# Shaping a nanobody against a PoNe immunity protein

The starting design is a 118-residue nanobody that sits across helices and neighbouring loops of its target, a PoNe immunity protein domain-containing protein from the Bacillus cereus group. Every structure and effect on binding described here is a computed estimate, plausible perhaps, but never measured.

Target sequence: MESICIDKFNCLYSMGRPMEVLRDFYPEIIEAMKKGWSGKYRYIDLLWVLSIGLMLDVSKDYIIELEKLVEKEKLNDYLIDFLFSYKDENWEGNTTEFIFVDPYKSIYRVVNAKNKEESVKELKEYLEGKWYKGHSDTGWYDSHENKNDIYNGYWSYESGAIVKILKLDDSSLKNTLYYPYDMVHYQRK

Starting nanobody: QVQLVESGGGLVQAGGSLRLSCAASGSTDSIAVQGWYRQAPGKERELVAAIHVYRDITYYADSVKGRFTISRDNAKNTVYLQMNSLKPEDTAVYYCAAATSRSPKLYWGQGTQVTVSS

The two are predicted to dock like this:
């Protein structure tokens, strides 16, 4: 259920629909998450839905709904806690470990780099060299024949959320594979 | 570098059918999603249908669900829009579009006119 909604969102974003249209679609994704999300077995769905919500500046009520799902499933993860903490100062999760070290240890290096320039460098390496490989053992990898080791049609929404949270200068990432530049630069009217 | 060429537009009576084609050439391995926009006179362009190149995941606008079908022939690098049960309000210029996983670029065809007469 939620994966179908996420795939439709990916199509809409890829086809250049305005961010406000995507933001209006977001509640449908949240309802699908509430009905069927299965915790760590669908980790990527949570990661992307949360990341999208942060970039599109959705109502905090939707973020709280995701928190309820995470608490029910007892999901404990560094990256998820980092993302919730940006939007909800009352989020008490303080996990230091990753459920999926590969590829998300690279995000730890981005967050904890010595300066913003190194953060961007680490993120570019993640996007270009590790993102596709780190997701190759998910269910959606075996759905296509790819001669170039590129997962076309999907986006690293977590990378976009990190750029927005850390306020990085992403000018060098504008045309980088998987990087959702337009969503990062969205500002709610 | 992707070039898109549409064909199959024309004049058809209400209730009839047309099949649009969009042939892609150039760096087609980078294309992730293809779709069709339309623009009626005096209206904004709207996304009609889209298909993920590597997965059989489709999107349809509510106004065309059940009447239009998007499909892809991988051997020909061609996307089709089968338009059935056409109505006068389907009259528009139809544009093929292609997207990659690189922001912010969307490639466009030149458009093909579809006119549905009553």
């Amino acid at each position: 259920m939620e994966s179908i909604c996420i795939d439709k969102f990916n199509c809409l974003y890829s086809m250049g629909r305005p961010m406000e249209v995507l933001r209006d679609f977001y509640p449908e994704i949240i309802e699908a998450m509430k009905k069927g999300w299965s915790g760590k077995y669908r980790y990527i769905d949570l990661l992307w839905v949360l990341s999208i919500g942060l970039m599109l500046d959705v109502s905090k009520d939707y973020i709280i709904e995701l928190e309820k799902l995470v608490e029910k499933e007892k999901l404990n993860d560094y990256l998820i806690d980092f993302l919730f903490s940006y939007k909800d100062e009352n989020w008490e999760g303080n996990t230091t470990e990753f459920i999926f070290v590969d590829p998300y240890k690279s995000i730890y290096r981005v967050v904890n780099a010595k300066n913003k320039e190194e953060s961007v460098k680490e993120l570019k390496e993640y996007l270009e060299g590790k993102w596709y490989k780190g997701h190759s053992d998910t269910g959606w990898y075996d759905s296509h024949e790819n001669k170039n080791d590129i997962y076309n049609g999907y986006w690293s929404y977590e990378s976009g959320a990190i750029v927005k949270i850390l306020k990085l200068d992403d000018s060098s990432l504008k045309n980088t594979l998987y990087y959702p530049y337009d969503m990062v630069h969205y500002q709610r009217k | 570098q992707v070039q898109l060429v549409e064909s199959g537009g024309g004049l058809v009576q209400a209730g009839g059918s047309l099949r649009l084609s969009c042939a892609a050439s150039g760096s087609t391995d980078s294309i992730a999603v293809q779709g069709w926009y339309r623009q009626a006179p005096g209206k904004e362009r709207e996304l009609v249908a889209a298909i993920h190149v590597y997965r059989d995941i489709t999107y349809y606008a509510d106004s065309v669900k059940g009447r239009f079908t998007i499909s892809r022939d991988n051997a020909k690098n061609t996307v089709y829009l089968q338009m059935n049960s056409l109505k006068p309000e389907d009259t528009a210029v139809y544009y093929c579009a292609a997207a990659t996983s690189r922001s912010p670029k969307l490639y466009w065809g030149q458009g093909t006119q579809v006119t549905v007469s009553s």

Residues are numbered sequentially along each chain, not by an antibody scheme. The nanobody's Val33, Tyr37, Leu47 and Leu106 gather around the target's Met15, so the framework takes part alongside the binding loops, or CDRs. CDR1 and CDR2 meet target Asn152, and Arg55 of CDR2 forms a salt bridge with target Asp7. CDR3 lies along the target's stretch from Lys174 to Tyr181.

Each trial mutates the current lead, meaning the best design so far, and its mutations are carried forward only if they improve on it.

## 1. A97I

What happens if Ala97, at the base of CDR3, grows into isoleucine? A97I is predicted to bind much more weakly. The alanine only grazes target Met15, and with isoleucine the nanobody has no reliable placement. There may be too little room here for a branched side chain.

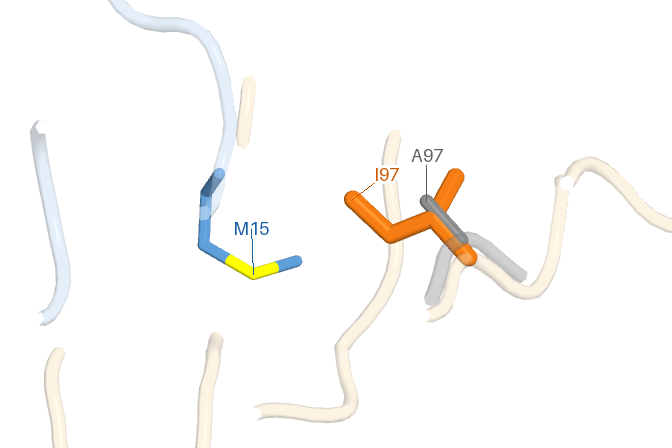
A97I beside target Met15, with the old side chain in gray, the new one in orange and the target in blue. The close-ups each come from a single predicted structure, whose polar contacts are dashed; the text counts only contacts that most of the models share.

## 2. A32V and L106K

How does the nanobody take A32V in CDR1 together with L106K in CDR3? The pair is predicted to be strongly deleterious. Ala32 rests on target Asn152 and Leu106 on target Met15, whereas the variant cannot be placed with confidence. A charge beside the nonpolar methionine is a plausible cause, though the valine could also be responsible.

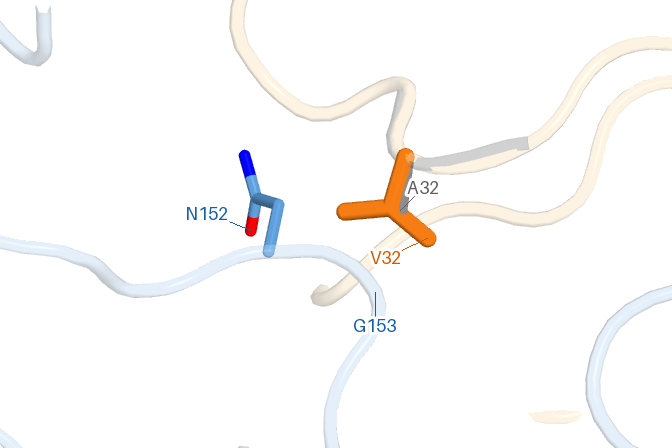
A32V near target Asn152 and Gly153, with the variant laid onto the earlier design's pose.

## 3. D29Y and R102S

What about D29Y in CDR1 with R102S in CDR3? This variant is predicted to bind more weakly, and its position on the target is uncertain. In the current lead, Asp29 hydrogen-bonds through its backbone to target Asn152, while Arg102 bonds to the backbone of target Asn175 and lies against Leu177. Serine probably lacks that reach, but the two mutations cannot be judged separately.

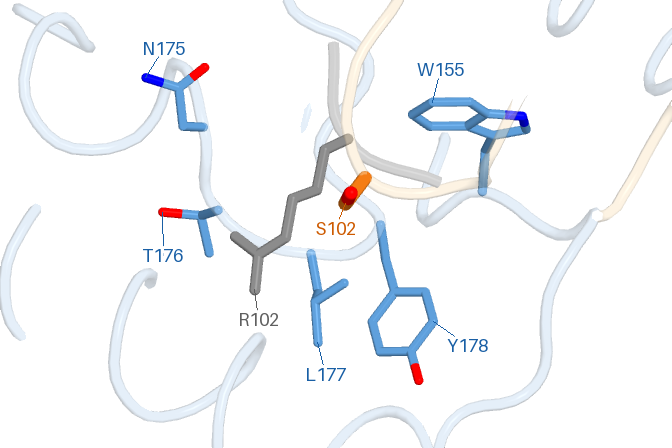
R102S with target Trp155 and Asn175 through Tyr178.

## 4. P104K

What does a lysine do in place of Pro104 in CDR3? P104K is predicted to bind more tightly and becomes the current lead. Proline simply rests against target Lys174. Lysine forms a salt bridge with target Asp182, hydrogen-bonds to the backbone of target Tyr13, and lies against Tyr13 and Trp155. The gain may come from its dual character: a hydrocarbon stem suits aromatic neighbours, and a charged tip suits oxygen atoms.

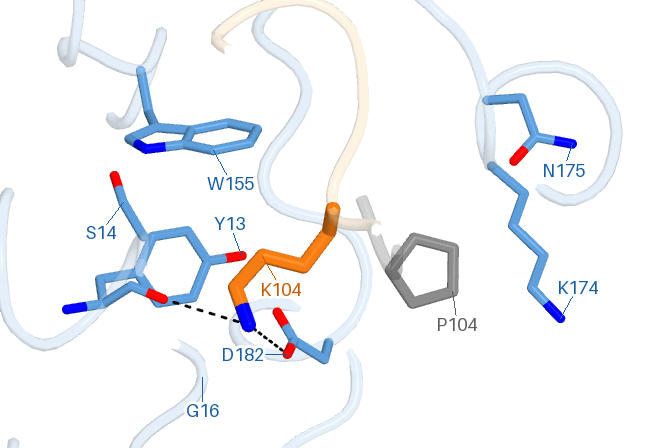
P104K among target residues including Tyr13, Trp155, Lys174 and Asp182.

## 5. V33I

Does one extra carbon on Val33 of CDR1 matter? V33I is predicted to be neutral, so valine stays. Isoleucine keeps the contacts with target Ser14 and Met15 and also reaches Cys11. Touching more of the target does not necessarily improve a design.

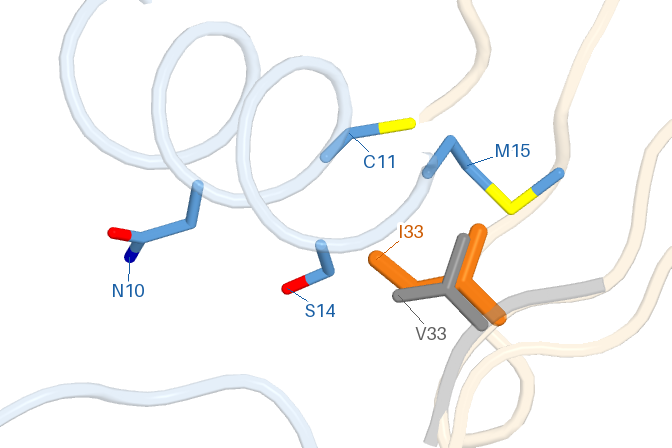
V33I with target Asn10, Cys11, Ser14 and Met15.

## 6. R55Q and L106F

What follows from R55Q in CDR2 and L106F in CDR3? Binding is predicted to be far weaker, and no dependable pose emerges. Arg55 pairs with target Asp7 and hydrogen-bonds to target Tyr154, and uncharged glutamine cannot reproduce the salt bridge. Phenylalanine, meanwhile, puts a rigid ring where Leu106 meets target Met15. Either change could account for the loss.

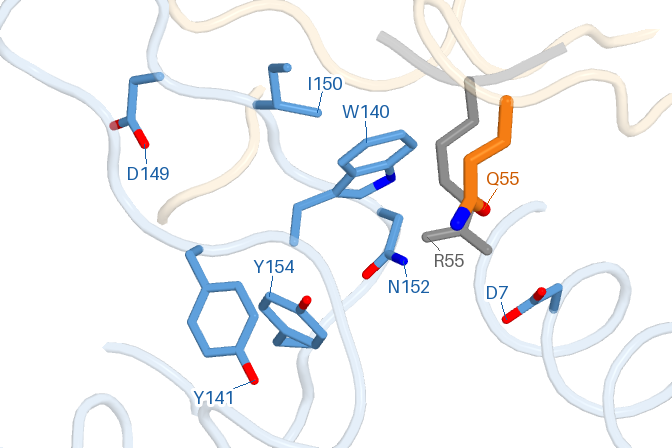
R55Q among target residues including Asp7, Trp140 and Tyr154.

## 7. H52Y and A99R

How do two larger side chains fare, H52Y in CDR2 and A99R in CDR3? Together they are predicted to be beneficial, and both join P104K in the current lead.

His52 hydrogen-bonds to the backbone of target Asn152. Tyrosine instead bonds to the backbones of target Asn10, Cys11 and Gly153 and leans on Tyr154, bridging helix and loop. Arg99 keeps alanine's contact with target Ser14, adds a hydrogen bond to its backbone, and reaches target Trp155.

The whole nanobody also shifts. Its Tyr37 now touches target Arg17, its Ala50 meets target Met15, and its Arg102 leaves target Leu177. Lys104 trades the backbone of target Tyr13 for that of Lys174. The gain could come from either mutation or from the new seating.

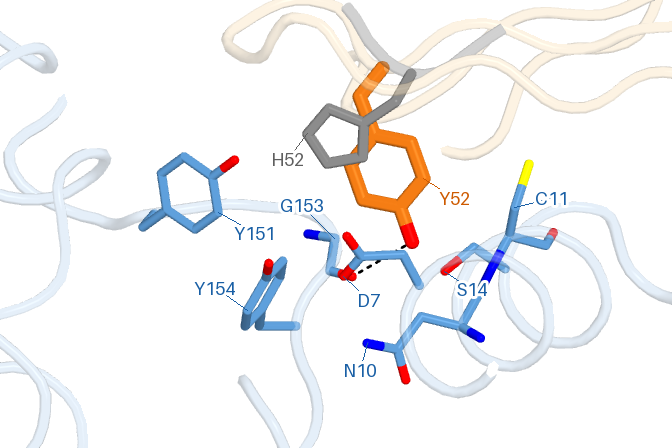
H52Y among target residues including Asn10, Cys11, Gly153 and Tyr154.

## 8. I57V and L106I

Does the interface notice two conservative swaps, I57V in CDR2 and L106I in CDR3? The variant is predicted to bind more weakly. Val57 still touches target Asp7, and Ile106 still touches target Met15. Elsewhere, the nanobody's Tyr52 loses target Tyr154, while its Arg99 and Ser101 gain contacts. These mixed changes offer no clear explanation.

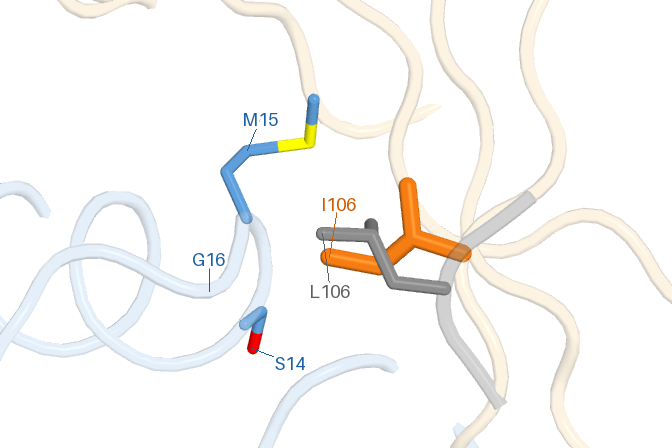
L106I with target Ser14, Met15 and Gly16.

## 9. A32D and L106I

And if L106I is paired with A32D in CDR1? This combination is predicted to be strongly deleterious. Residue 32 moves from target Asn152 to Tyr154, while Ile106 stays on target Met15. The nanobody's Val33 loses target Ser14, its Ala50 loses Met15, and its Tyr52 loses the bond to Gly153, suggesting a looser fit across the centre.

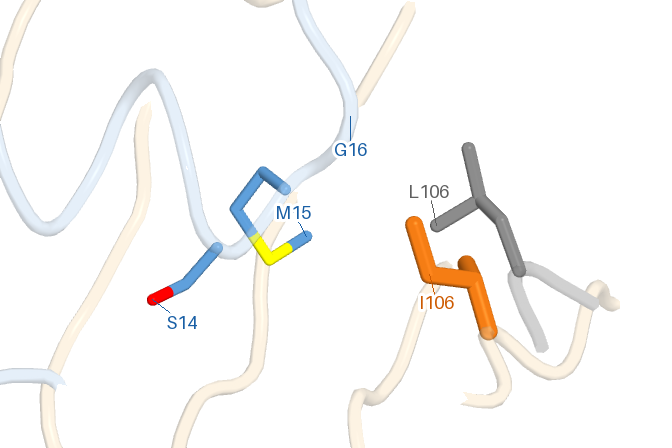
L106I beside target Ser14, Met15 and Gly16.

## 10. A32D

What does A32D do alone? It is predicted to bind more weakly. Alanine sits against target Asn152, but aspartate only brushes Gly153, so it may bring a charge to the interface without a partner. The loss is smaller than in trial 9, which suggests that L106I carries a cost of its own.

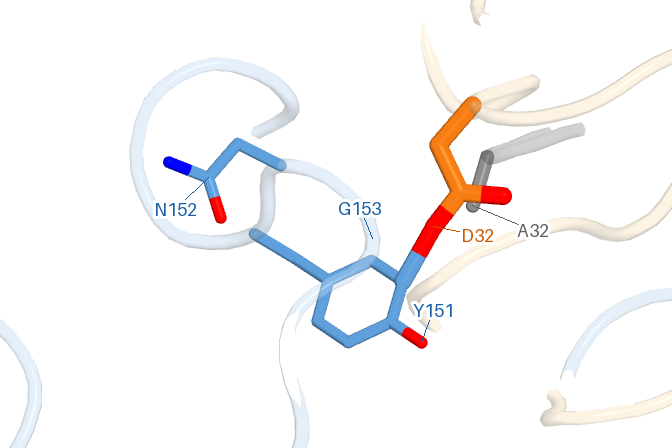
A32D with target Tyr151, Asn152 and Gly153.

## 11. A32D and T100D

What if A32D comes with a second aspartate, T100D in CDR3? The pair is predicted to be neutral and is not kept. Asp32 now touches target Asn152 and hydrogen-bonds to the backbone of Gly153. Neither threonine nor aspartate at position 100 makes lasting contact with the target. Set beside trial 10, T100D appears to offset the cost of A32D, perhaps through loop shape or overall charge.

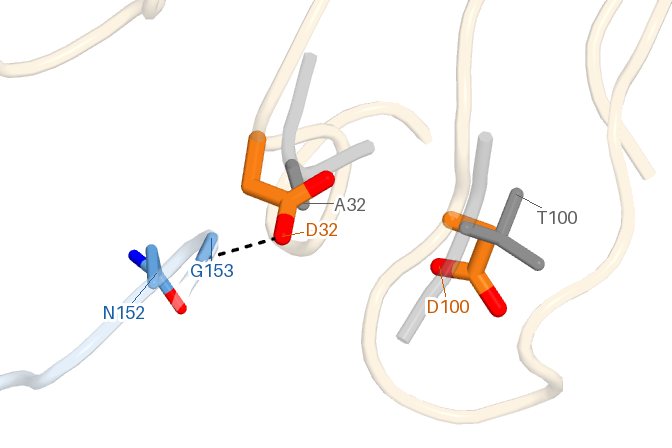
A32D and T100D with target Asn152 and Gly153.

## 12. A32D and S101A

How does A32D fare with S101A, one step further along CDR3? The variant is predicted to bind more weakly. In the current lead, Ser101 hydrogen-bonds to target Asn152, whereas alanine has no hydroxyl and merely skims target Leu177. Asp32 finds no stable partner. The outcome resembles that of A32D alone, so it gives little reason to blame S101A.

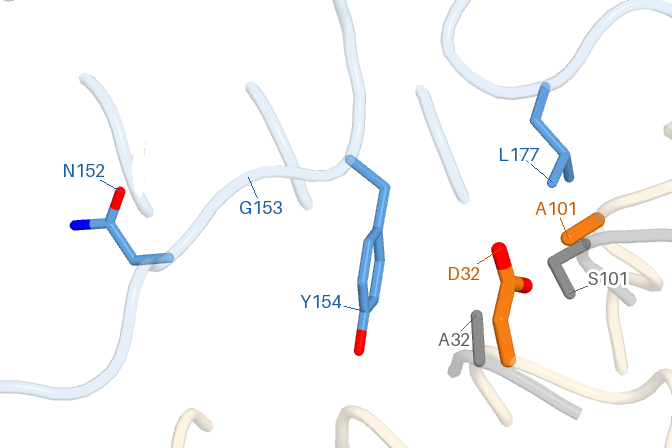
S101A and A32D with target Asn152, Gly153, Tyr154 and Leu177.

## 13. A50Y and R55Y

What comes of two new tyrosines in CDR2, A50Y and R55Y? They are predicted to be highly deleterious, leaving the pose in doubt. Ala50 fits against target Met15, where a large ring might clash. Arg55 lies against target Trp140, Tyr151 and Tyr154 and hydrogen-bonds to both tyrosines. Aromatic surroundings often suit arginine's flat, positive tip, so either replacement could be costly.

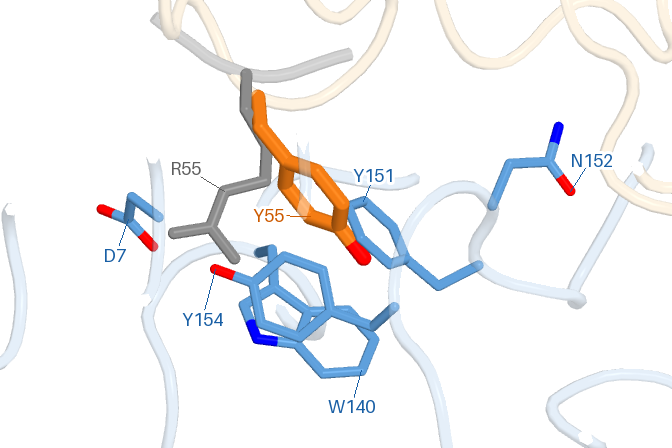
R55Y near target Asp7, Trp140, Tyr151 and Tyr154, with the variant laid onto the earlier design's pose.

## 14. T100D and S101A

What do T100D and S101A do together, with Ala32 left in place? This design is predicted to bind more tightly, and both mutations enter the current lead. Asp100 has no persistent target contact, and Ala101 gives up serine's hydrogen bond, only grazing target Ile150, Asn152 and Leu177. The nanobody's Tyr54 gains contact with target Asn152, but its Tyr52 loses the bond to target Gly153 and its Arg99 leaves target Trp155.

The contacts do not explain the gain. Trials 10 to 12 hint that Asp100 contributes, though neither mutation is tested alone.

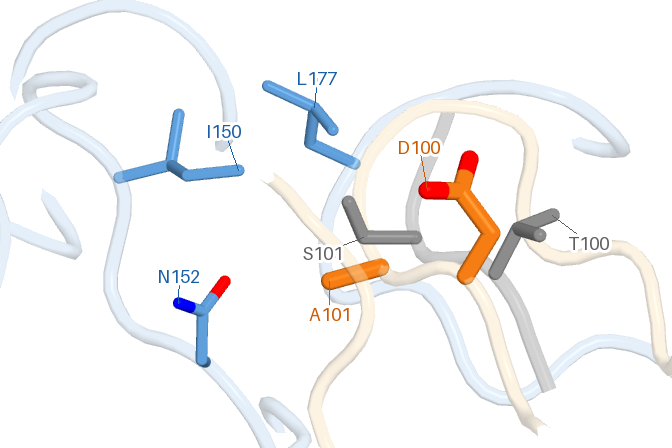
S101A and T100D with target Ile150, Asn152 and Leu177.

## 15. Y52K and Y54H

How does CDR2 respond to Y52K and Y54H? The pair is predicted to be deleterious. Tyr52 now hydrogen-bonds to target Asn10 and the backbones of Asp7 and Cys11, while resting on Gly153 and Tyr154. Lysine forms a salt bridge with target Asp7 and touches Cys11, but no longer spans to the loop. His54 bonds to target Asn146 in place of tyrosine's contact with Asn152. The new polar contacts apparently do not repay what the tyrosines provide.

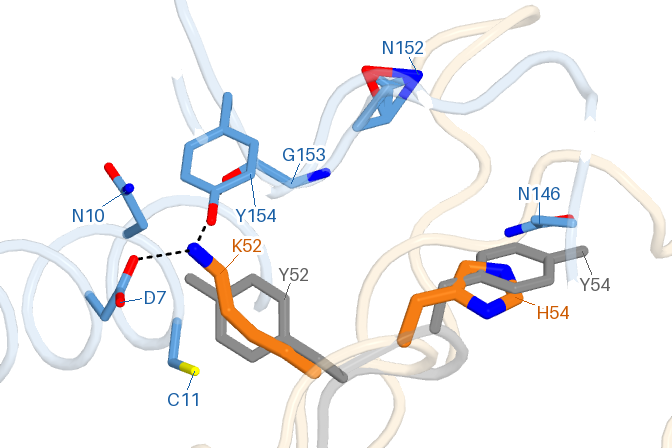
Y52K and Y54H among target residues including Asp7, Cys11, Asn146, Asn152 and Tyr154.

## 16. R99E

What if the charge of Arg99 in CDR3 is reversed? R99E is predicted to bind far more weakly. Glutamate still touches target Ser14 but loses the hydrogen bond to its backbone. A backbone carbonyl needs a donor, which arginine supplies and glutamate cannot. That mismatch, perhaps with repulsion from the nanobody's adjacent Asp100, is a likely reason.

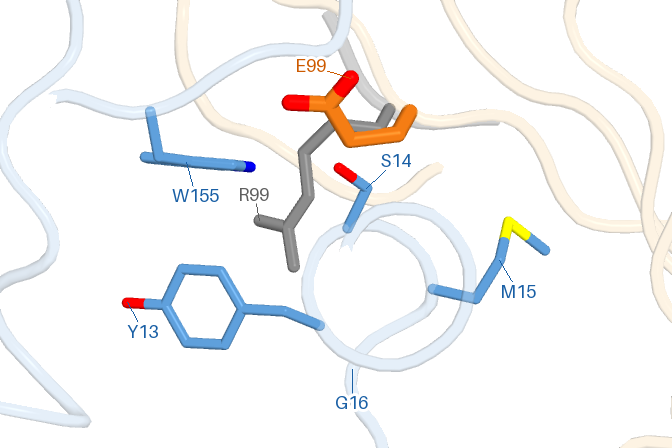
R99E with target Tyr13 through Gly16 and Trp155.

## 17. A32Y

What does an aromatic ring do in place of the nanobody's Ala32? A32Y is predicted to be neutral and is not carried forward. Tyrosine keeps target Asn152, touches Gly153 and hydrogen-bonds to Ser14. However, the nanobody's Tyr52 loses its bond to target Asp7, and its Tyr54 loses Asn152. Gains and losses may cancel, and bulk itself seems tolerable here.

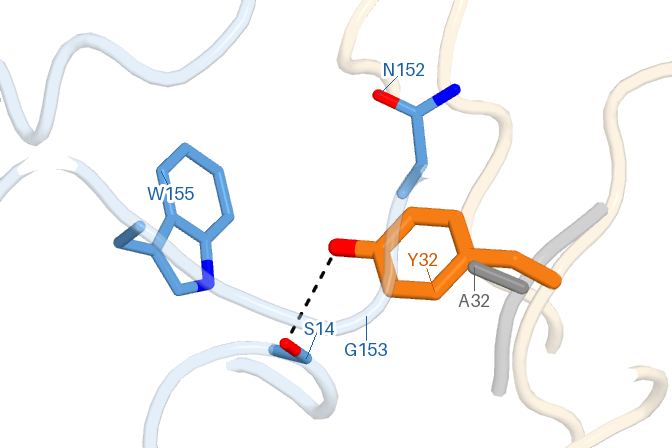
A32Y with target Ser14, Asn152, Gly153 and Trp155.

## 18. L106M

How does flexible methionine compare with Leu106 in CDR3? L106M is predicted to bind more weakly. Both side chains lie against target Met15, though the nanobody's Lys104 loses contact with target Asn175. The contacts explain little, but leucine's particular shape may fit better than an unbranched chain.

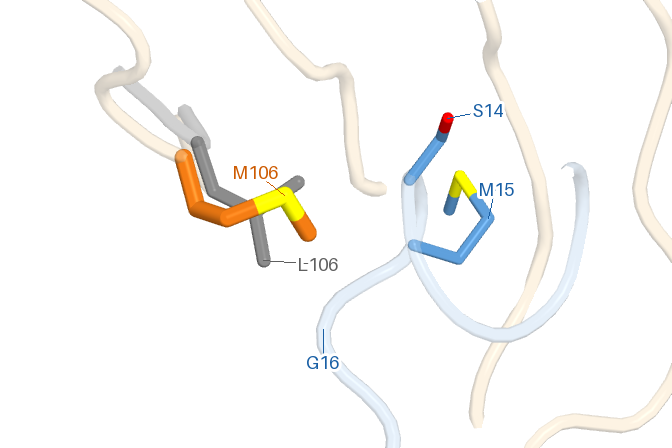
L106M with target Ser14, Met15 and Gly16.

## What this target wants from a binder

The best design overall comes from trial 14. It carries H52Y, A99R, T100D, S101A and P104K, has a confidently modelled interface, and is predicted to bind far more tightly than the start.

Final nanobody: QVQLVESGGGLVQAGGSLRLSCAASGSTDSIAVQGWYRQAPGKERELVAAIYVYRDITYYADSVKGRFTISRDNAKNTVYLQMNSLKPEDTAVYYCAARDARSKKLYWGQGTQVTVSS

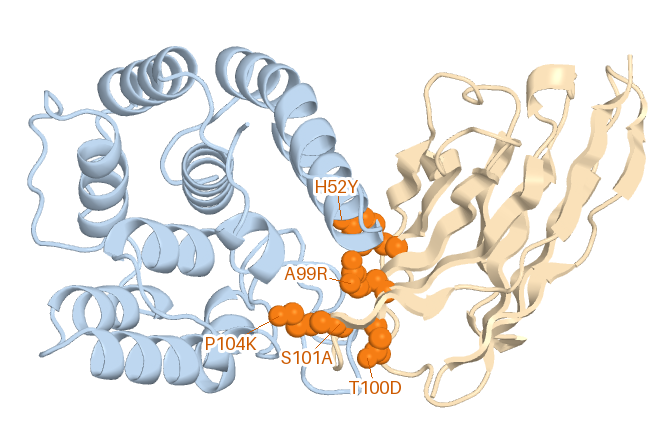
The final complex, with the target in pale blue, the nanobody in pale orange and the side chains that differ from the start as orange spheres.

The predictions favor a close, largely nonpolar fit around target Met15, built from the nanobody's Val33, Tyr37, Leu47, Ala50 and Leu106. Isoleucine is tolerated at 33, but every variant that replaces Leu106 is predicted to bind more weakly, although only methionine is tested alone.

In CDR2, they favor tyrosine at 52, spanning the target's helix and loop, and arginine at 55, between target Asp7 and nearby aromatic rings. In CDR3, they favor long, positive hydrogen-bond donors: Arg99 for the backbone of target Ser14, and Lys104 for the backbones of target Lys174, Thr176 and Tyr179. The nanobody's Asp100 and Ala101 are favored as a pair, despite little direct contact.

On the nanobody, the predictions argue against a negative charge at 99, isoleucine at 97, and aspartate at 32 without Asp100. Less certainly, because those mutations come in pairs, they also argue against a large ring at 50 and against giving up Tyr52 or Arg55.